# Editing a nanobody against a DUF924 domain-containing protein

Target, a DUF924 domain-containing protein: MTHAGIRDVLTFWFEAGPERWYVKDLSFDQDIRDRFLALHEQAAEGALAAWETVPKAALALVILLDQFPRNMFRGSARSFATDALAREVAGRAILRGFDREVEPIERQFFYLPLMHSEELADQDHCLALYQANGPAEGLPFAEEHRAIIIRFGRFPHRNPLLGRDTTEEEQQFLDEGGFAG

Starting nanobody (VHH), numbered sequentially along the chain: QVQLQESGGGLVQAGGSLRLSCTTSGFDFRLYAMSWFRQAPGEEREFVGEIIVAINLTRYADSVKGRFTISRDNAKNTFYLQMNSLKTEDTAVYYCARSHIFFAREFDGDRSRPWGQGTQVTVSS

Predicted complex (target, then binder):
């Protein structure tokens, strides 16, 4: 197990914090590519399976598979290419109780692969996990993502990137900013 | 219906202050980043600042940092841009917007909808 790689992922991501996570920032995207692209590619190939054996290592692996692609490959379908693997890794970590062994701000990253899923069962699971374990700030977002999947069966904003035709109802949803009261 | 309405613009002398308001309806703004943009004549729309309400986090463009402050009043479904030490280069139409910022890492937030109609700020020398 490569402690340096695990520590590098966790230190980088959590020192960056919410100020960097929730904004489009091309320099931050480039920093992630510069530092972690090779490690992400190893994760994508299944080469980092040993990271699944302890909570913080599993967390770093989920971040490599779910979060970093959204920075490194912004605007491309490659952003989503490892989402299924991230869900599998996160699912095993959750089953082992690893989500409850980390702080709430860290914990949310075990749940995000489920929140990113276009399967209703994964959305139901995500909502239940936020309800049981927090963080409380994430619960409204879990509810919103689930509502989108109930309504459309998919996330309409991804359609252009995934080569999917957007329906008239989905276009109205997108034109309204992705939520109607 | 999702709605955003800017108000509070006007004519002000350089060095003065002005407070803009963005009144919202039809959505829970706690789920979004609420942003201010501005557009001077002949220029592209420019980011000014935003608040991520769920975690009470603000950020600002370098050109306004230290002079402008974003705040909110949840009871009134309103957020504000307090503009101090105004300069002639702050003259623009100011717009409020929302974006799916929590996991909106997948959205194009700078073209997100809806926008308000804008409010004119004119700073005279």
């Amino acid at each position: 197990m490569t402690h340096a790689g695990i520590r590098d992922v966790l230190t980088f991501w959590f020192e960056a914090g919410p100020e960097r996570w929730y904004v489009k920032d091309l320099s931050f995207d480039q920093d992630i590519r510069d530092r972690f692209l090779a490690l992400h590619e190893q994760a994508a190939e299944g080469a980092l399976a040993a990271w699944e054996t302890v909570p913080k290592a599993a967390l770093a692996l989920v971040i490599l598979l779910d979060q970093f692609p959204r920075n490194m490959f912004r605007g491309s379908a490659r952003s989503f290419a490892t989402d299924a693997l991230a869900r599998e890794v996160a699912g095993r970590a959750i089953l082992r109780g690893f989500d409850r062994e980390v702080e709430p701000i860290e914990r949310q990253f075990f749940y995000l692969p489920l929140m990113h899923s276009e399967e209703l069962a994964d959305q139901d699971h995500c909502l239940a996990l936020y309800q049981a374990n927090g963080p409380a700030e994430g619960l409204p977002f879990a509810e919103e993502h689930r509502a989108i999947i109930i309504r459309f069966g998919r996330f309409p904003h991804r359609n252009p990137l995934l080569g999917r035709d957007t329906t008239e109802e989905e276009q109205q949803f997108l034109d309204e900013g992705g939520f109607a009261g | 219906q999702v709605q955003l309405q800017e108000s509070g613009g006007g004519l002000v002398q350089a060095g003065g202050s002005l407070r803009l308001s963005c009144t919202t309806s039809g959505f829970d703004f706690r789920l979004y980043a609420m942003s201010w943009f501005r557009q001077a004549p002949g220029e592209e729309r420019e980011f000014v600042g935003e608040i991520i309400v769920a975690i009470n986090l603000t950020r600002y463009a370098d050109s306004v940092k230290g002079r402008f402050t974003i705040s909110r009043d949840n009871a009134k479904n309103t957020f504000y841009l307090q503009m101090n030490s105004l300069k002639t280069e702050d003259t623009a139409v100011y717009y409020c917007a929302r974006s799916h910022i929590f996991f909106a890492r997948e959205f194009d937030g700078d073209r997100s909808r809806p926008w308000g109609q804008g409010t004119q700020v004119t700073v005279s020398s």

The structures and binding effects described here, however plausible, were predicted and not measured.

## 1. L31W+E50W+R98T

In the starting nanobody, the first reference, L31 in CDR1 rested on target P140 and F141, and E50 in CDR2 grazed target V23. R98 in CDR3 hydrogen-bonded to the target backbone at E176 and G177. Predicted affinity was far lower, and no reliable pose emerged. Threonine was probably too short to replace arginine's bonds, though either tryptophan could also have caused crowding.

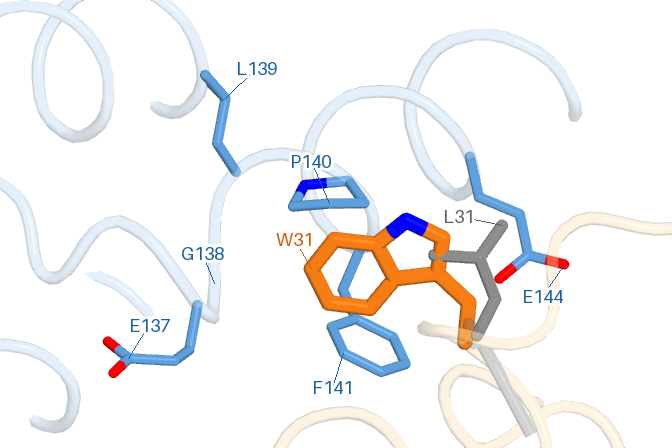
L31W laid onto the reference pose near target P140, F141 and E144, with the old side chain gray, the new one orange and target residues blue. Here and below, any dashes link polar atoms that lie close in one sampled model; the description keeps to bonds found in a majority of the models.

## 2. A54V+R98Y+H100S

A54 in CDR2 touched target F141. Binder R98 and H100 held the target's E176–F179 stretch, with H100 bonding to the backbone of G178. The modelled interface deteriorated, leaving the binder's placement uncertain. Removing both side chains that bonded to this stretch may have released it.

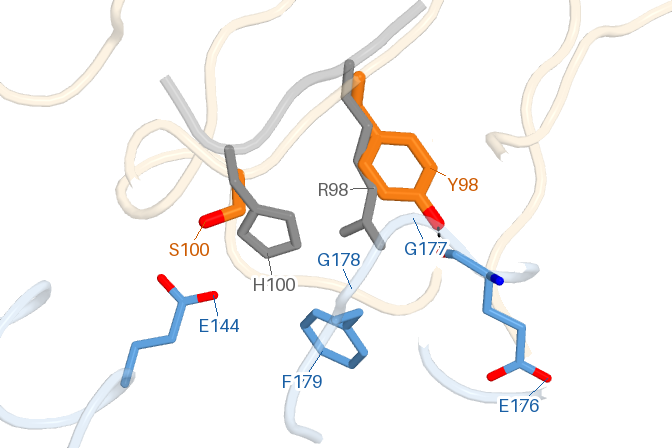
R98Y+H100S beside target E176, G177, G178 and F179.

## 3. H100S+F103I+R105Q

All three edits lay in CDR3. H100 contacted target G178 and F179, F103 sat against target L112, M115 and H145, and R105 touched target W13 while bonding to W21, Q67, N71 and R74. The variant was predicted to be tolerated, without displacing the reference.

S100 still touched target F179, I103 moved to target H157, and Q105 kept only its backbone bond to target R74. Binder F102 traded target Y22 and F141 for F155 and H157, so repacking may have offset the losses. Tolerance of H100S here suggested that the other edits caused the decline in variant 2.

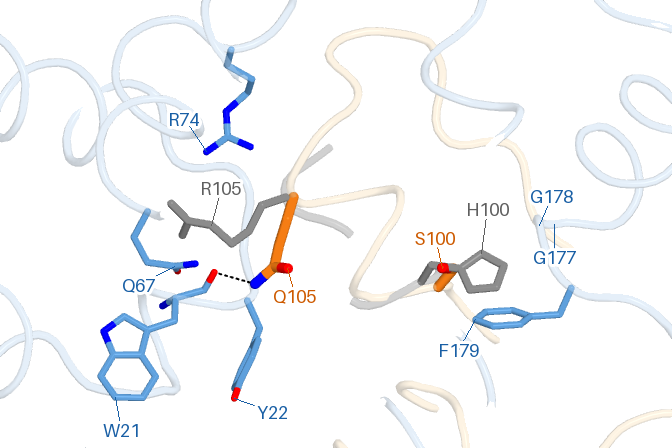
H100S+R105Q with target W21, Q67, R74, G178 and F179.

## 4. E50D+L57Y+F103Y

Binder E50 lay at the edge of target V23, L57 in CDR2 covered target P18 and E19, and F103 met target L112, M115 and H145. Predicted affinity was essentially unchanged, and the reference stayed.

D50 had no stable contact, Y57 retained target E19, and Y103 lay against target H157, G178 and F179. New contacts, including binder D108 with target R74, perhaps balanced losses such as the bond from binder H100 to target G178.

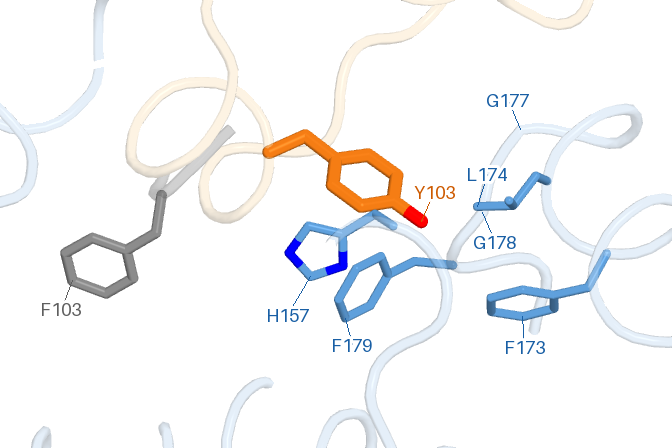
F103Y near target H157, G178 and F179, with the old binder laid onto the new pose.

## 5. A54K+R98W+F103Y

Binder A54 bordered target F141, R98 bonded to the target backbone at E176 and G177, and F103 occupied the patch around target M115. This variant was expected to be a weaker binder and could not be placed reliably. Since F103Y had been tolerated in variant 4, the likelier causes were the lost arginine bonds or a charged lysine beside the target's aromatic ring.

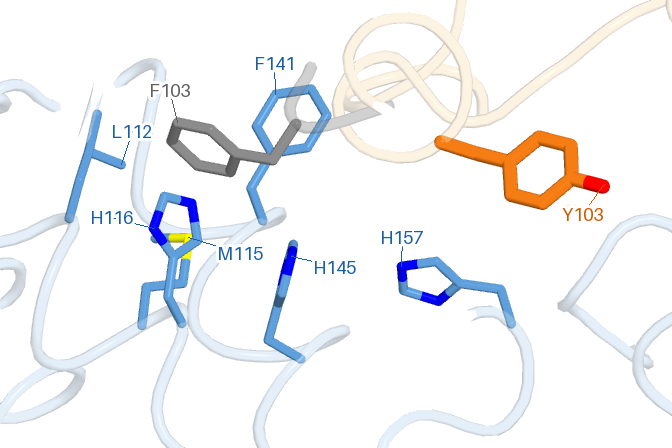
F103Y laid onto the reference pose among target L112, M115 and H145.

## 6. R30F+I101L+E106M

R30 in CDR1 and I101 in CDR3 only brushed target F141 and Y22, respectively. E106 in CDR3 formed salt bridges with target R70 and R158, bonded to H157 and touched F80. The combination was predicted to be severely damaging. No dependable pose was available, but neutral methionine cannot pair with arginines, making E106M the leading suspect.

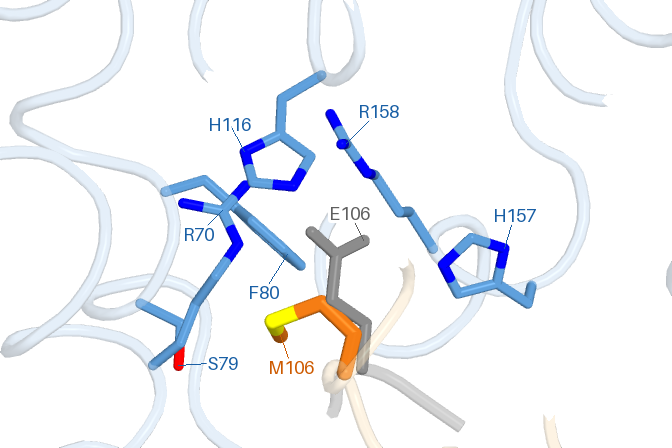
E106M with target R70, F80, H157 and R158.

## 7. Y32K+H100T+I101M

Y32 in CDR1 hydrogen-bonded to target E144, H100 bonded to the backbone of target G178, and I101 lightly touched target Y22. Predicted affinity fell sharply, and the pose was unresolved. Lysine might seem a natural partner for glutamate, but it may have lacked the geometry of tyrosine's ring and hydroxyl. The two CDR3 edits could also have contributed.

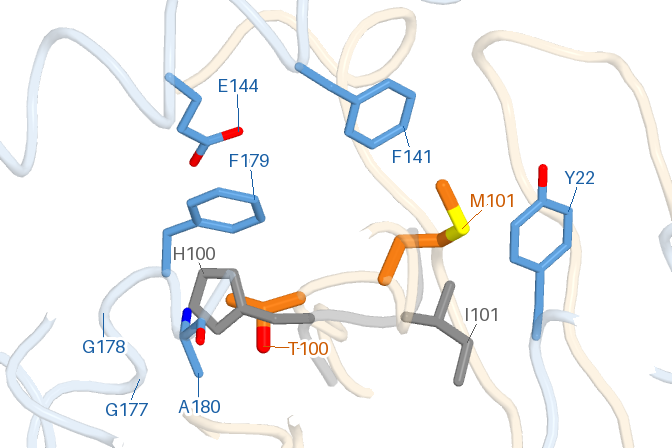
H100T+I101M near target Y22, F141, G178 and F179.

## 8. L31D+Y32W+I101V

Binder L31 covered target P140 and F141, its neighbor Y32 bonded to target E144, and I101 skimmed target Y22. The modelled interface deteriorated greatly, with no trustworthy pose. Aspartate probably suited neither the nonpolar patch nor the nearby glutamate, while tryptophan removed the tyrosine hydroxyl.

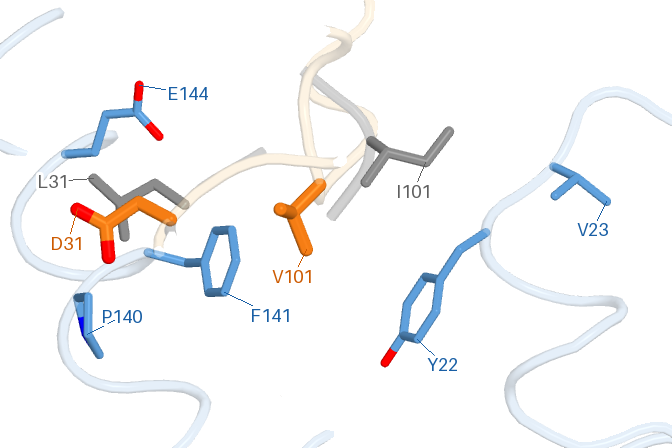
L31D+I101V laid onto the reference pose by target Y22, P140, F141 and E144.

## 9. I101L+R105Q+F107L

In CDR3, I101 and F107 made marginal contact with target Y22 and H157, respectively, while R105 bonded to target W21, Q67, N71 and R74. Predicted affinity held roughly level, so the reference was retained.

L101 settled against target F179 and L107 against target H157, whereas Q105 only grazed target R70 and R74. Closer leucine packing may have compensated for the lost hydrogen bonds. The result also made I101L a less likely culprit in variant 6.

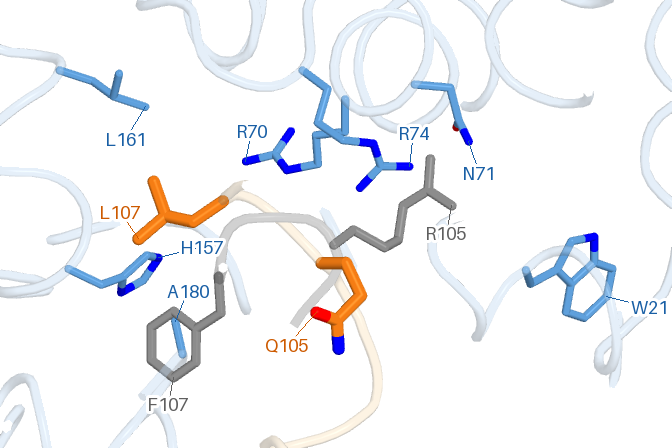
R105Q+F107L with target W21, R70, N71, R74 and H157.

## 10. F103L+R105Q+G109E

Binder F103 lay on target L112, M115 and H145, and R105 made its hydrogen bonds around target Q67 and N71. G109, also in CDR3, had no lasting contact. The modelled interface improved, and this variant became the reference.

L103 met target Y22, Q105 bonded to target Q67 and N71 and leaned on R70, and E109 reached target K24. Binder R30 and L31 gained contacts with target P140 and E144, respectively. R105Q had already appeared in two neutral variants, so the gain may have come from the smaller residue at 103, an acid near the target lysine, or the combination.

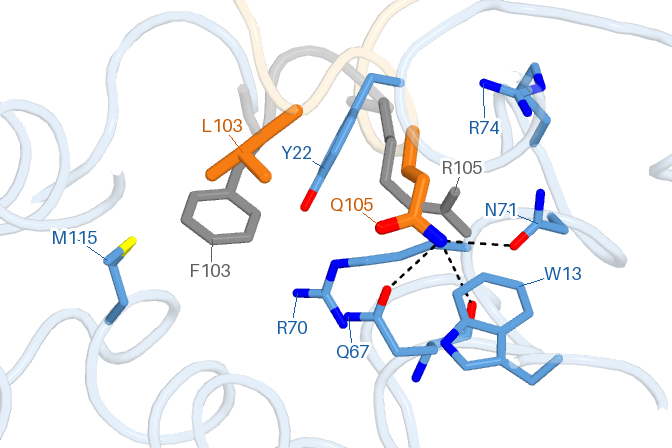
F103L+R105Q with target Y22, Q67, R70, N71 and M115.

## 11. R30K+I101P+F102W

In the new reference, R30 touched target P140, I101 touched target F179, and F102 in CDR3 spanned target Y22 and F141. The edits were predicted to be tolerated but brought no clear gain and were not kept. K30 lost steady contact, W102 retained target F141, and P101 took up target Y22. Both target rings thus stayed covered, which may explain the even result.

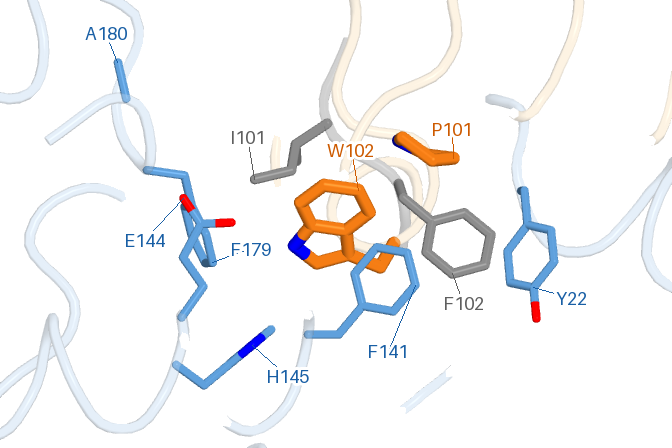
I101P+F102W near target Y22, F141, H145 and F179.

## 12. F102M+A104R+F107L

Within CDR3, F102 lay against target Y22 and F141, the backbone of A104 bonded to target R74, and F107 touched target H157 and A180. Predicted affinity was higher, and all three edits entered the reference.

The pose shifted. M102 fitted against target F141 and H145, R104 added a bond to the backbone of target Y22, and L107 kept target H157. Binder R98 and H100 gained bonds to target E176 and E144, respectively, while Q105 lost its bond to target Q67. Flexible methionine and long-reaching arginine may together have allowed better seating, although no edit was tested alone.

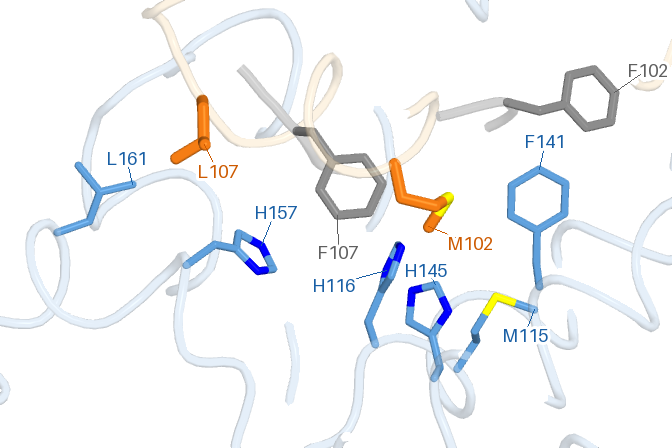
F102M+F107L by target M115, F141, H145 and H157, with the old binder laid onto the new pose.

## 13. I55V+R98I+E106K

I55 in CDR2 rested on target P18 and Y22, R98 bonded to the backbone of target E176, and E106 paired with target R70 and R158. A much weaker binder was expected, and its position could not be settled. Lysine facing two arginines was probably repelled, and the other edits may have cost backbone bonding and nonpolar packing.

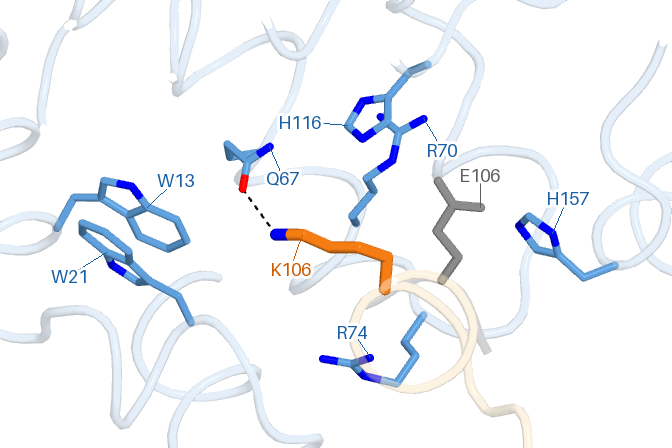
E106K with target Q67, R70, R74 and H157.

## 14. L31K+I101M+M102N

Binder L31, I101 and M102 all contacted target F141, along with target P140 and E144, Y22, and H145, respectively. The modelled interface deteriorated severely and gave no credible pose. Lysine and asparagine probably made the surroundings of that ring too polar. I101M had also appeared in variant 7 and could not be ruled out.

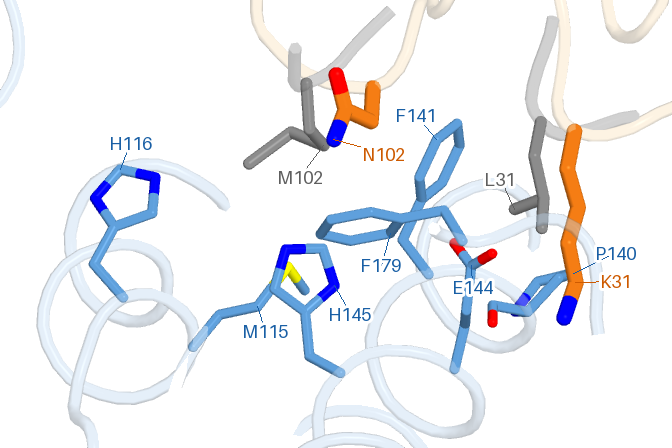
L31K+M102N laid onto the reference pose near target P140, F141, E144 and H145.

## 15. I55D+R104K+D108F

Binder I55 covered target P18 and Y22, and R104 bonded to target Y22 and R74. D108 in CDR3 held target K24 through a salt bridge and a backbone hydrogen bond. These edits were predicted to be highly damaging, and the new contacts could not be established. Placing a charge on the proline and tyrosine surface was a plausible cause, possibly compounded by disturbed polar contacts in CDR3.

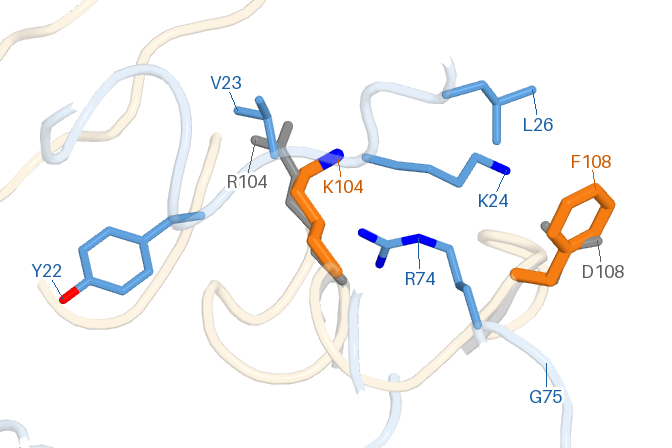
R104K+D108F beside target Y22, K24 and R74.

## 16. M34I+A54L+D108G

M34 in CDR1 had no persistent target contact, A54 scarcely reached target E137 and F141, and D108 paired with target K24. The combination was predicted to be advantageous and became the reference.

L54 bridged target Y22 and F141, I34 stayed out of contact, and G108 gave up the salt bridge. Binder Y32 gained a bond to the target backbone at F179, and R98 gained bonds at G178 and F179. Leucine may have filled a nonpolar gap left by alanine. The poorer variants with valine or lysine at 54 had also lost R98, so they did not show that this position needed to be small.

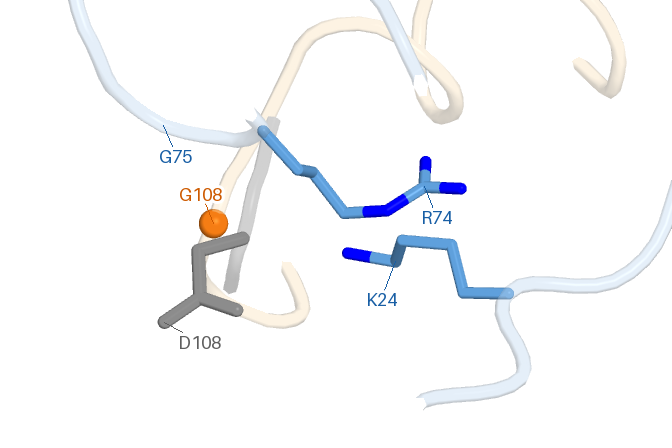
D108G near target K24, R74 and G75.

## The resulting design

Variant 16 was the best overall, with far higher predicted affinity than the start, although its interface was modelled with only moderate confidence. It carried M34I+A54L+F102M+F103L+A104R+R105Q+F107L+D108G+G109E.

Final sequence: QVQLQESGGGLVQAGGSLRLSCTTSGFDFRLYAISWFRQAPGEEREFVGEIIVLINLTRYADSVKGRFTISRDNAKNTFYLQMNSLKTEDTAVYYCARSHIMLRQELGEDRSRPWGQGTQVTVSS

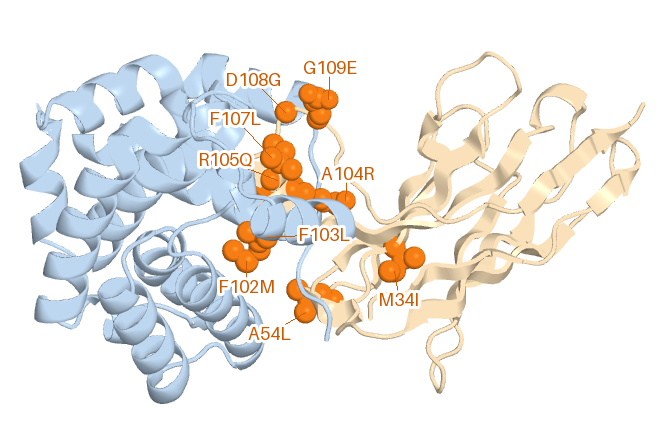
The whole final complex, with the target pale blue, the binder pale orange and side chains that differ from the start as orange spheres.

## What the predictions favored

The predictions favored nonpolar side chains around target Y22 and F141, supplied by binder L31, I52, L54, I55, I101 and M102. Leucines at binder 103 and 107 extended the packing to target H157, so aromatic rings were not required at 102, 103 or 107.

The favored polar contacts were a glutamate at binder 106 for target R70 and R158, an arginine at 98 for the target backbone around E176–F179, and a tyrosine at 32 for target E144. Arginine at 104 and glutamine at 105 bonded to the target backbone at Y22 and W21. The salt bridge from binder 108 to target K24 was dispensable in the final combination.

The edits to avoid were replacements of binder Y32, R98 or E106, charges at 31, 54 or 55, and a small polar residue at 102. Every variant containing one had lower predicted affinity, although edits always came in groups and their individual effects remained inferences.